Researcher: An aspartate in a loop of our target, a winged helix-turn-helix transcriptional regulator from Chloroflexota, faces an arginine of an antibody Fv.

The target is: MDPAILSSHDIVLNDESHEVIVRGELVHLTPIEYQLLRYLMSSPDRPVSKDTLFQNVWGYDMAGGTNLVEVAMRRLREKIEQDPSQPVYLLTVRGAGYKFNSQGVENQGAANQAA

The starting Fv is: VH: QVQLQESGAELVRPGASVKLSCKASGYDFTRLQMNWVKQRPGQGLEWIGNIYPRFDFANYNQKFKDKATLTVDKSSNTAYIQLSSPTSEDSAVYYCTRRKKYDFYWGQGTTLTVSA VL: DIQLTQSPALMSASPGEKVTMTCSASSSVNNVYWYQQKPRSSPKPWIYLSSKLYSGVPARFSGSGSGTSYSLTISSMEAEDAATYYCQQVNYYPWTFGGGTKLELK

Modelled complex:
């Protein structure tokens, strides 16, 4: 395993070159979009609060920064997701923030089964 | 225009390692992933894995992890699949297929026959 | 692994008949691709993202479905449509194909 590669199905991220391939094609991400994706992929399947994302991606205190996280997440989804309005990788966790889903589509449909 | 030129048909003895090639042209080889697919008569299609030439990084179907090794030569725009210790179960047509987002381009396939 | 089960394995249709074949996934996927394969030929990309036709595919073909249930429909069978059709998912590793539906001209 190359320690510089983060990989989950259609997404492959090289942390040395800061390059990302999605669906077999190199995709341009802004520095913020790259760092947001990298942070989420490094802590898969766990919710990360908007405050935590802002602090770690933008590099300073969260006060007033959650709108920037929401905008960046939307733009990132537009580049990563097949359908940004129905994300499968970059999920919103209501009341907790955002999560990178590494497990597969079964977890997306679980709301109809478990709740 | 995209072309994938796969190596010619191979006849090998069991156990003799074999390496099949797929030479790409008509696109930037380093920007796109290359996939390998196996088809045995009457048994349909199986995904073996893919390789990302830019990162020299491969993903494998666990079923093939000990059988297949995927490599690239970026200077010749060529992808390779090496099959270790071939058996009759490895006799099949092997395809390379290039993915660009939602577009898959398939080579014509290489027939491998493993016989005693 | 996500198993794709195609039904029926074999079917026949006369010219002009409507043909529908299915692809069922063992757990939900985002979409499927469809391929047409004739003897001695590589699989040809036919439908992507469940419902979108590749360039050159006749308009009589359509695809539909979501979640675990997908279908390919030919509105009016033509002789050249006799082939084996495979569905594929490429959303999650390992990528998987269905076992195929062989469509013969009756």
């Amino acid at each position: 395993m190359d320690p510089a590669i983060l990989s989950s199905h259609d997404i492959v991220l090289n942390d040395e070159s800061h390059e990302v391939i999605v669906r077999g094609e190199l995709v341009h991400l802004t520095p913020i979009e790259y760092q947001l994706l990298r942070y989420l992929m490094s802590s898969p399947d766990r919710p990360v609060s908007k405050d935590t994302l802002f602090q770690n991606v933008w590099g300073y205190d969260m006060a007033g920064g959650t709108n920037l996280v929401e905008v960046a997440m939307r733009r990132l989804r537009e580049k990563i997701e097949q359908d940004p309005s129905q994300p499968v990788y970059l999920l919103t966790v209501r009341g907790a923030g955002y999560k990178f889903n590494s497990q597969g589509v079964e977890n997306q449909g679980a709301a109809n089964q478990a709740a | 225009q995209v072309q994938l030129q796969e190596s010619g048909a191979e006849l090998v003895r069991p156990g003799a390692s074999v390496k099949l090639s797929c030479k790409a042209s008509g696109y930037d080889f380093t920007r796109l992933q290359m996939n390998w697919v196996k088809q045995r008569p009457g048994q349909g299609l199986e995904w073996i894995g893919n390789i990302y030439p830019r990162f020299d990084f491969a993903n494998y179907n666990q079923k093939f992890k000990d059988k297949a090794t995927l490599t690239v030569d970026k200077s010749s725009n060529t992808a390779y699949i090496q099959l270790s210790s071939p058996t009759s179960e490895d006799s099949a047509v092997y395809y390379c297929t290039r993915r660009k987002k939602y577009d898959f381009y398939w080579g014509q396939g290489t027939t491998l026959t493993v016989s005693a | 692994d996500i198993q794709l089960t195609q039904s029926p394995a074999l079917m026949s249709a006369s010219p002009g008949e409507k043909v529908t074949m299915t692809c069922s996934a063992s757990s939900s996927v985002n979409n499927v691709y469809w391929y047409q394969q004739k003897p001695r030929s590589s699989p040809k990309p036919w439908i992507y993202l469940s419902s979108k036709l590749y360039s050159g595919v006749p308009a009589r073909f359509s695809g539909s479905g979501s979640g675990t249930s997908y279908s390919l429909t030919i509105s009016s069978m033509e002789a050249e449509d006799a082939a084996t059709y495979y569905c594929q998912q490429v959303n999650y590793y390992p990528w998987t194909f269905g076992g195929g539906t062989k469509l013969e001209l009756k």

How do they meet?

Modeller: All structures and outcomes here are computed, not measured, with binding predicted from a model's scoring of the interface. H: and L: mark the heavy and light chains, each numbered sequentially, and target residues have no prefix. That charged pair is Asp10 and H:Arg99. Aromatic residues of CDR-H2 cover Ile5, Val12 and Ile21, while CDR-L3 meets His9.

Researcher: What does H:L32S + H:R99Y do?

Modeller: It is predicted to weaken binding greatly. In the starting design, H:Leu32 of CDR-H1 rests on Glu25, while H:Arg99 of CDR-H3 pairs with Asp10 and hydrogen-bonds to the Arg23 backbone. The mutant cannot be placed reliably. Losing the charge is a plausible cause, though either edit could contribute.

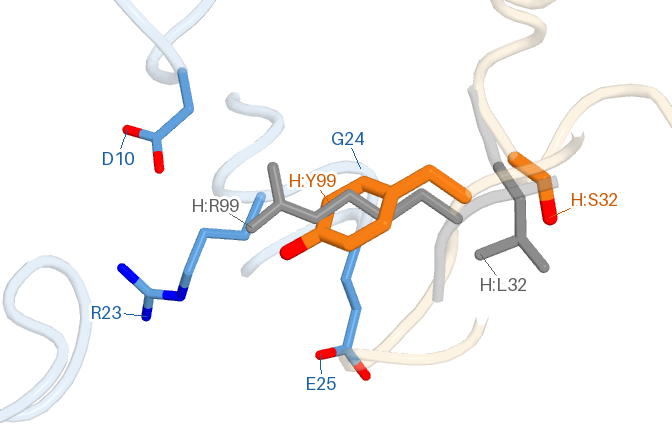
H:L32S + H:R99Y near Asp10, Arg23 and Glu25, with old side chains gray, new ones orange and target residues blue. Dashes in these pictures mark polar contacts in a single prediction; the description keeps to bonds found in a majority of the models.

Researcher: And H:F55E + H:K100N?

Modeller: This is a far poorer predicted binder, with no dependable pose. H:Phe55 spans Ile5, Val12, Asn14, Glu19 and Ile21, and H:Lys100 lies against Glu25. Glutamate probably suits neither the hydrophobic strand surface nor acidic Glu19, but its effect is not isolated.

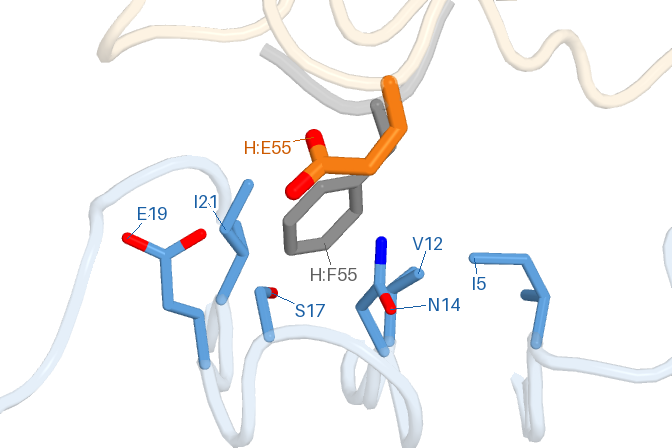
H:F55E laid onto the earlier pose, among Ile5, Val12, Glu19 and Ile21.

Researcher: What about L:S27T + L:N91L?

Modeller: The pair is predicted to be beneficial and becomes the running best. In CDR-L3, L:Asn91 only grazes His9, whereas leucine settles against Val88 and Tyr89, with a backbone hydrogen bond to Tyr89. L:Thr27 stays peripheral. Elsewhere, H:Asn59 gains a hydrogen bond to Ser7, and CDR-H1 loses contacts with Glu25 and Leu26. The new nonpolar packing may explain the gain.

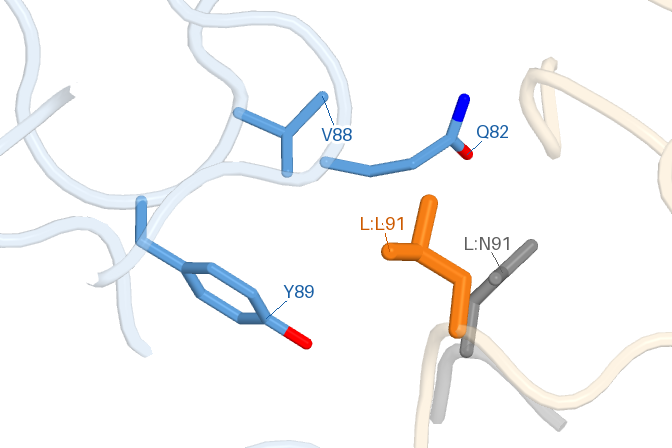
L:N91L beside Gln82, Val88 and Tyr89.

Researcher: On that background, how does H:R31K + H:R99Y fare?

Modeller: It is predicted to be very harmful. H:Arg31 now only skims Gly24 to Leu26, so I suspect the loss of the H:Arg99 salt bridge more. The mutant has no trustworthy pose to confirm that.

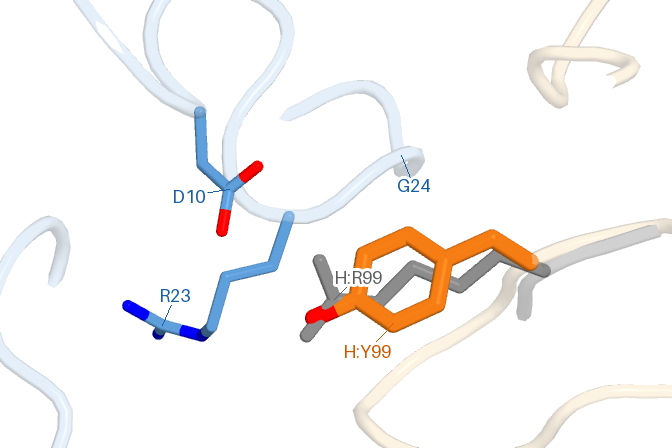
H:R99Y beside Asp10, Arg23 and Gly24.

Researcher: And H:R99Q + H:Y102H, both in CDR-H3?

Modeller: The mutant is far inferior by the score. Glutamine still lies against Arg23 but, being neutral, cannot form the salt bridge to Asp10. Histidine gives up the tyrosine's packing on Gln82 and hardly reaches Arg23. Both losses may matter.

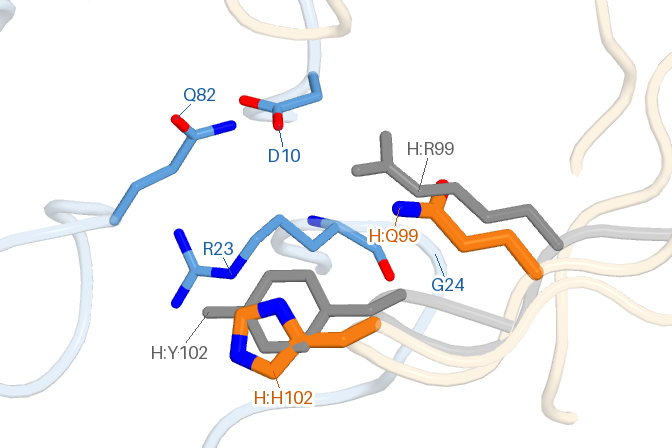
H:R99Q + H:Y102H with Asp10, Arg23 and Gln82.

Researcher: What happens with H:R31S + H:R99W?

Modeller: Predicted binding weakens sharply, and no clear binding geometry emerges. Serine replaces a marginal contact, while tryptophan offers bulk without positive charge, which probably serves Asp10 poorly.

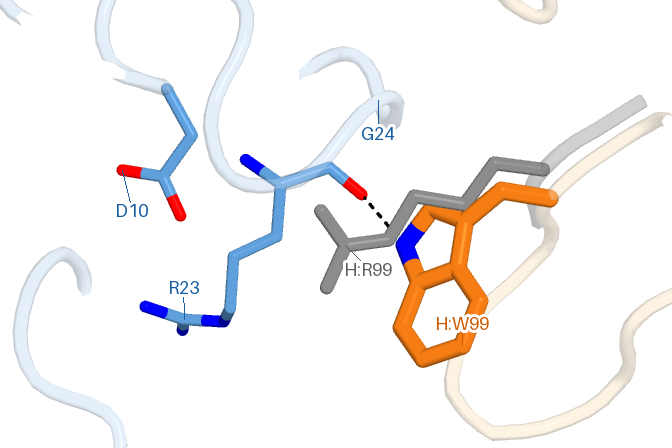
H:R99W near Asp10, Arg23 and Gly24.

Researcher: How about L:Y93S?

Modeller: It is predicted to be helpful and joins the running best. The tyrosine lies against His9 and hydrogen-bonds to that residue's backbone. Serine gives up both contacts, keeping only the bond from its own backbone to His9. The contacts do not explain the improvement.

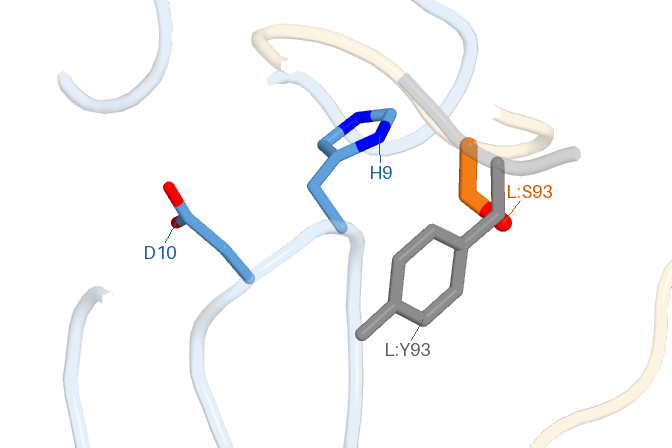
L:Y93S beside His9 and Asp10.

Researcher: And L:S28V + L:Y92E?

Modeller: Together they are predicted to be strongly deleterious. L:Tyr92 fits against His9, Val88, Tyr89 and Gly104, whereas glutamate makes only glancing contacts. L:Val28 newly reaches Val105, but L:Thr27 loses it, and L:Leu91 loses its Val88 packing and Tyr89 hydrogen bond. The ring may help seat the whole loop.

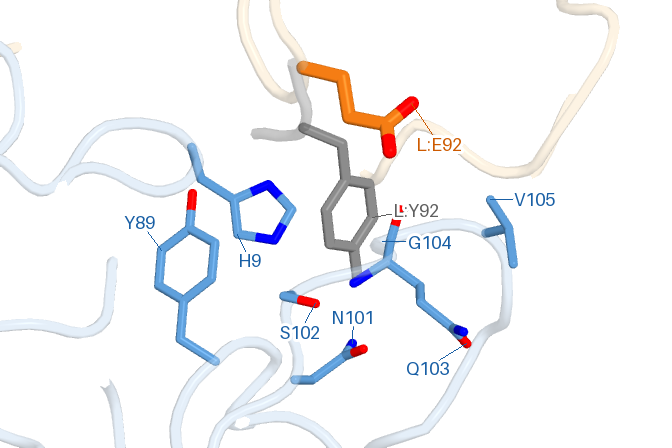
L:Y92E among His9, Tyr89, Gly104 and Val105.

Researcher: What does H:R31D + L:L91F give?

Modeller: A poorer predicted binder. Phenylalanine keeps the leucine's contacts with Val88 and Tyr89 but not Gln82, and neighbouring L:Tyr92 comes off Tyr89. H:Asp31 remains marginal. The larger ring may fit less well, though the charge reversal could also count.

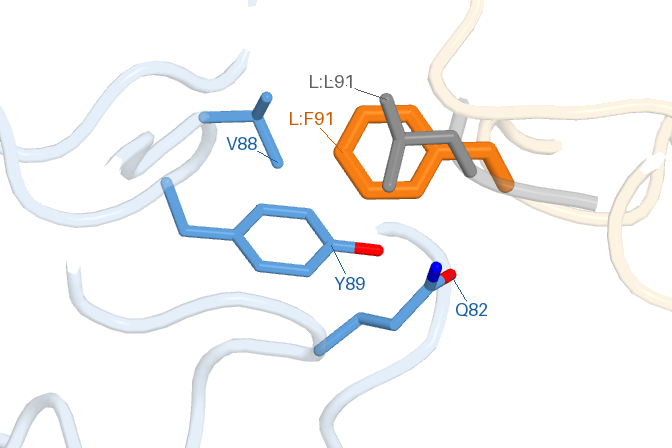
L:L91F against Gln82, Val88 and Tyr89.

Researcher: And L:L91A alone?

Modeller: That edit is predicted to weaken binding greatly. Alanine loses the packing on Gln82, Val88 and Tyr89, and its backbone bonds to His9 instead of Tyr89. CDR-H1 regains contacts with Gly24 and Leu26, recalling the starting arrangement. This suggests that leucine's nonpolar bulk holds the light chain on this patch.

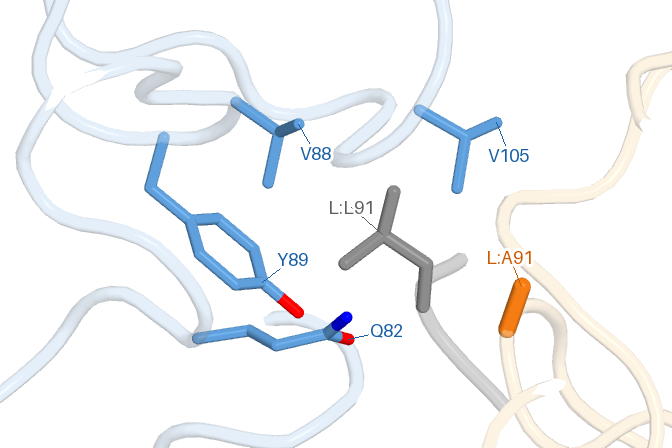
L:L91A with Gln82, Val88, Tyr89 and Val105.

Researcher: How does H:R99D + L:L91V compare?

Modeller: It is inferior by the score. Aspartate forfeits the Asp10 salt bridge, and valine holds Val88 and Tyr89 without reaching Gln82. H:Tyr102 and L:Val90 gain hydrogen bonds to Gln82, which might be why the drop is smaller than in the earlier mutants lacking H:Arg99.

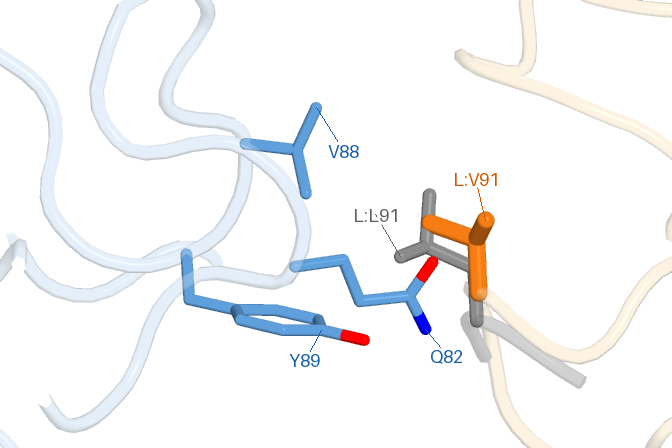
L:L91V near Gln82, Val88 and Tyr89.

Researcher: What about H:Y52F + H:R99E?

Modeller: This pair is predicted to be very harmful, and its pose is uncertain. H:Tyr52 covers Val12 and Ile21, as phenylalanine could in principle. An acid in place of Asp10's positive partner seems the likelier problem, but the edits cannot be separated.

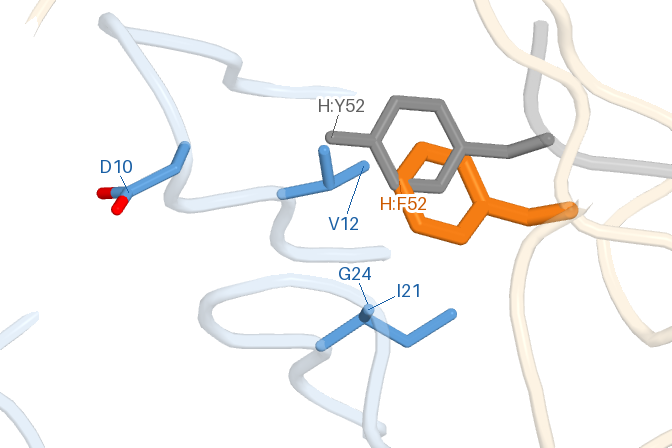
H:Y52F beside Asp10, Val12 and Ile21.

Researcher: And L:Y92S?

Modeller: It is predicted to weaken binding. Serine merely brushes His9, Gly104 and Val105, and L:Leu91 stops packing against Tyr89. As with glutamate, removing the ring disturbs its neighbour, so the tyrosine probably supplies both contact surface and support.

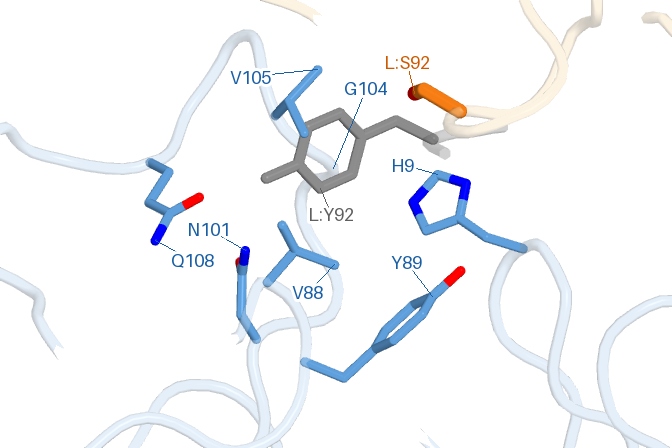
L:Y92S among His9, Val88, Tyr89 and Gly104.

Researcher: What comes of L:N30I + L:N31S in CDR-L1?

Modeller: The mutant is superior by the score and becomes the running best. L:Asn30 scarcely reaches Gln86 and Val88, whereas isoleucine rests on Val88. L:Ser31 preserves the asparagine's hydrogen bond to Gln82. Added hydrophobic contact with the polar bond intact is a reasonable explanation.

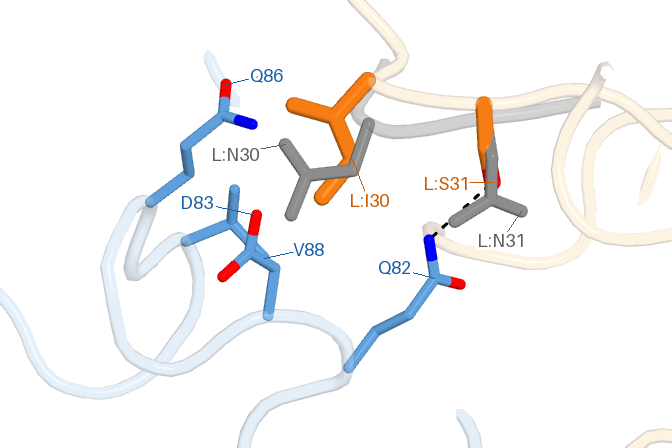
L:N30I + L:N31S near Gln82, Gln86 and Val88.

Researcher: And H:R54N + H:K101Y?

Modeller: It is a far poorer predicted binder, without a reliable placement. H:Arg54 forms a salt bridge with Glu19 and lies on Leu26. H:Lys101 rests against Glu25 and bonds backbone to backbone with Arg23. Each edit removes a positive charge beside a target acid, which may account for the loss.

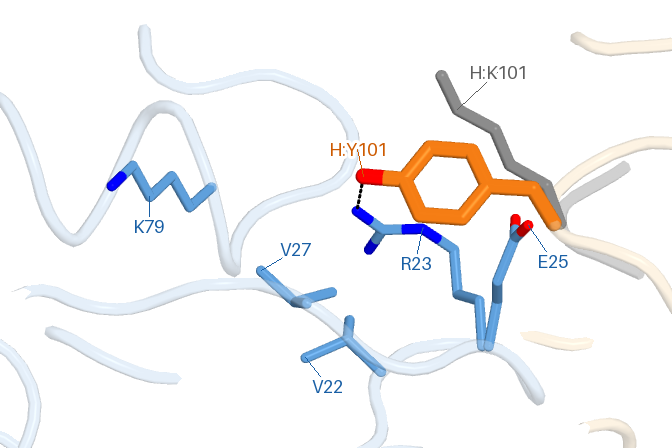
H:K101Y with Arg23, Glu25 and Lys79.

Researcher: How does L:L91K do?

Modeller: It is predicted to be strongly deleterious. Lysine keeps the Tyr89 contacts but loses Gln82 and Val88, and it brings positive charge close to Arg23. The hydrogen bonds that H:Gln33 and H:Tyr52 make to Asp10 in the running best also disappear. Repulsion and poorer packing probably combine.

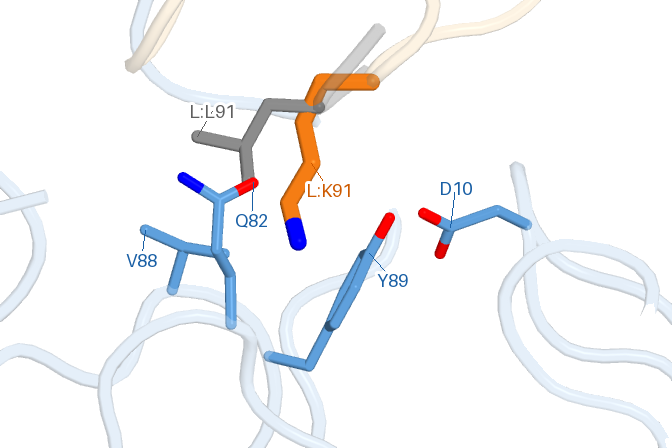
L:L91K with Asp10, Gln82, Val88 and Tyr89.

Researcher: Which design is best overall?

Modeller: The one carrying L:S27T + L:N30I + L:N31S + L:N91L + L:Y93S. It is a far better predicted binder than the start, with a confidently modelled interface.

Its sequence is: VH: QVQLQESGAELVRPGASVKLSCKASGYDFTRLQMNWVKQRPGQGLEWIGNIYPRFDFANYNQKFKDKATLTVDKSSNTAYIQLSSPTSEDSAVYYCTRRKKYDFYWGQGTTLTVSA VL: DIQLTQSPALMSASPGEKVTMTCSASTSVISVYWYQQKPRSSPKPWIYLSSKLYSGVPARFSGSGSGTSYSLTISSMEAEDAATYYCQQVLYSPWTFGGGTKLELK

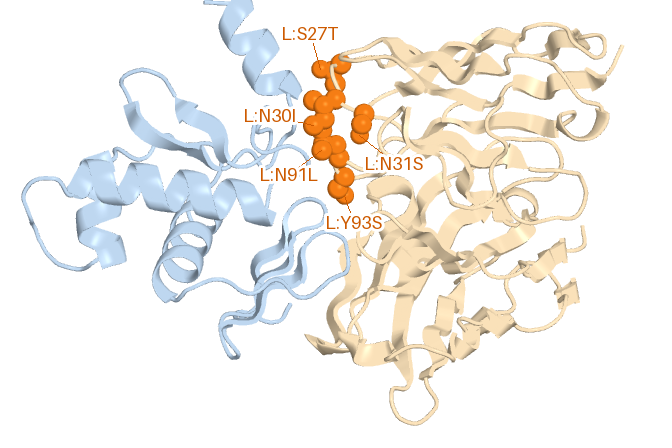
The final complex, with the target pale blue, the binder pale orange and changed side chains as orange spheres.

Researcher: So what does this target want from a binder?

Modeller: On the heavy chain, the predictions favor positive side chains facing the target's acids: H:Arg99 at Asp10, H:Arg54 at Glu19, and H:Lys100 and H:Lys101 at Glu25. Aromatics at H:52, H:55 and H:57 cover the hydrophobic strands. Every mutant replacing H:Arg99 scores lower, but all heavy-chain edits come paired with another, so individual roles are inferred.

On the light chain, they favor leucine at L:91 and tyrosine at L:92 around Val88, Tyr89 and His9, with a small serine at L:93. Single edits support all three. Nonpolar isoleucine at L:30 and a serine at L:31 that bonds to Gln82 are favored as a pair.

The predictions argue against stripping those heavy-chain charges, putting acids in place of the rings at H:55 or L:92, shrinking L:91 or L:92, and placing a positive charge at L:91 near Arg23.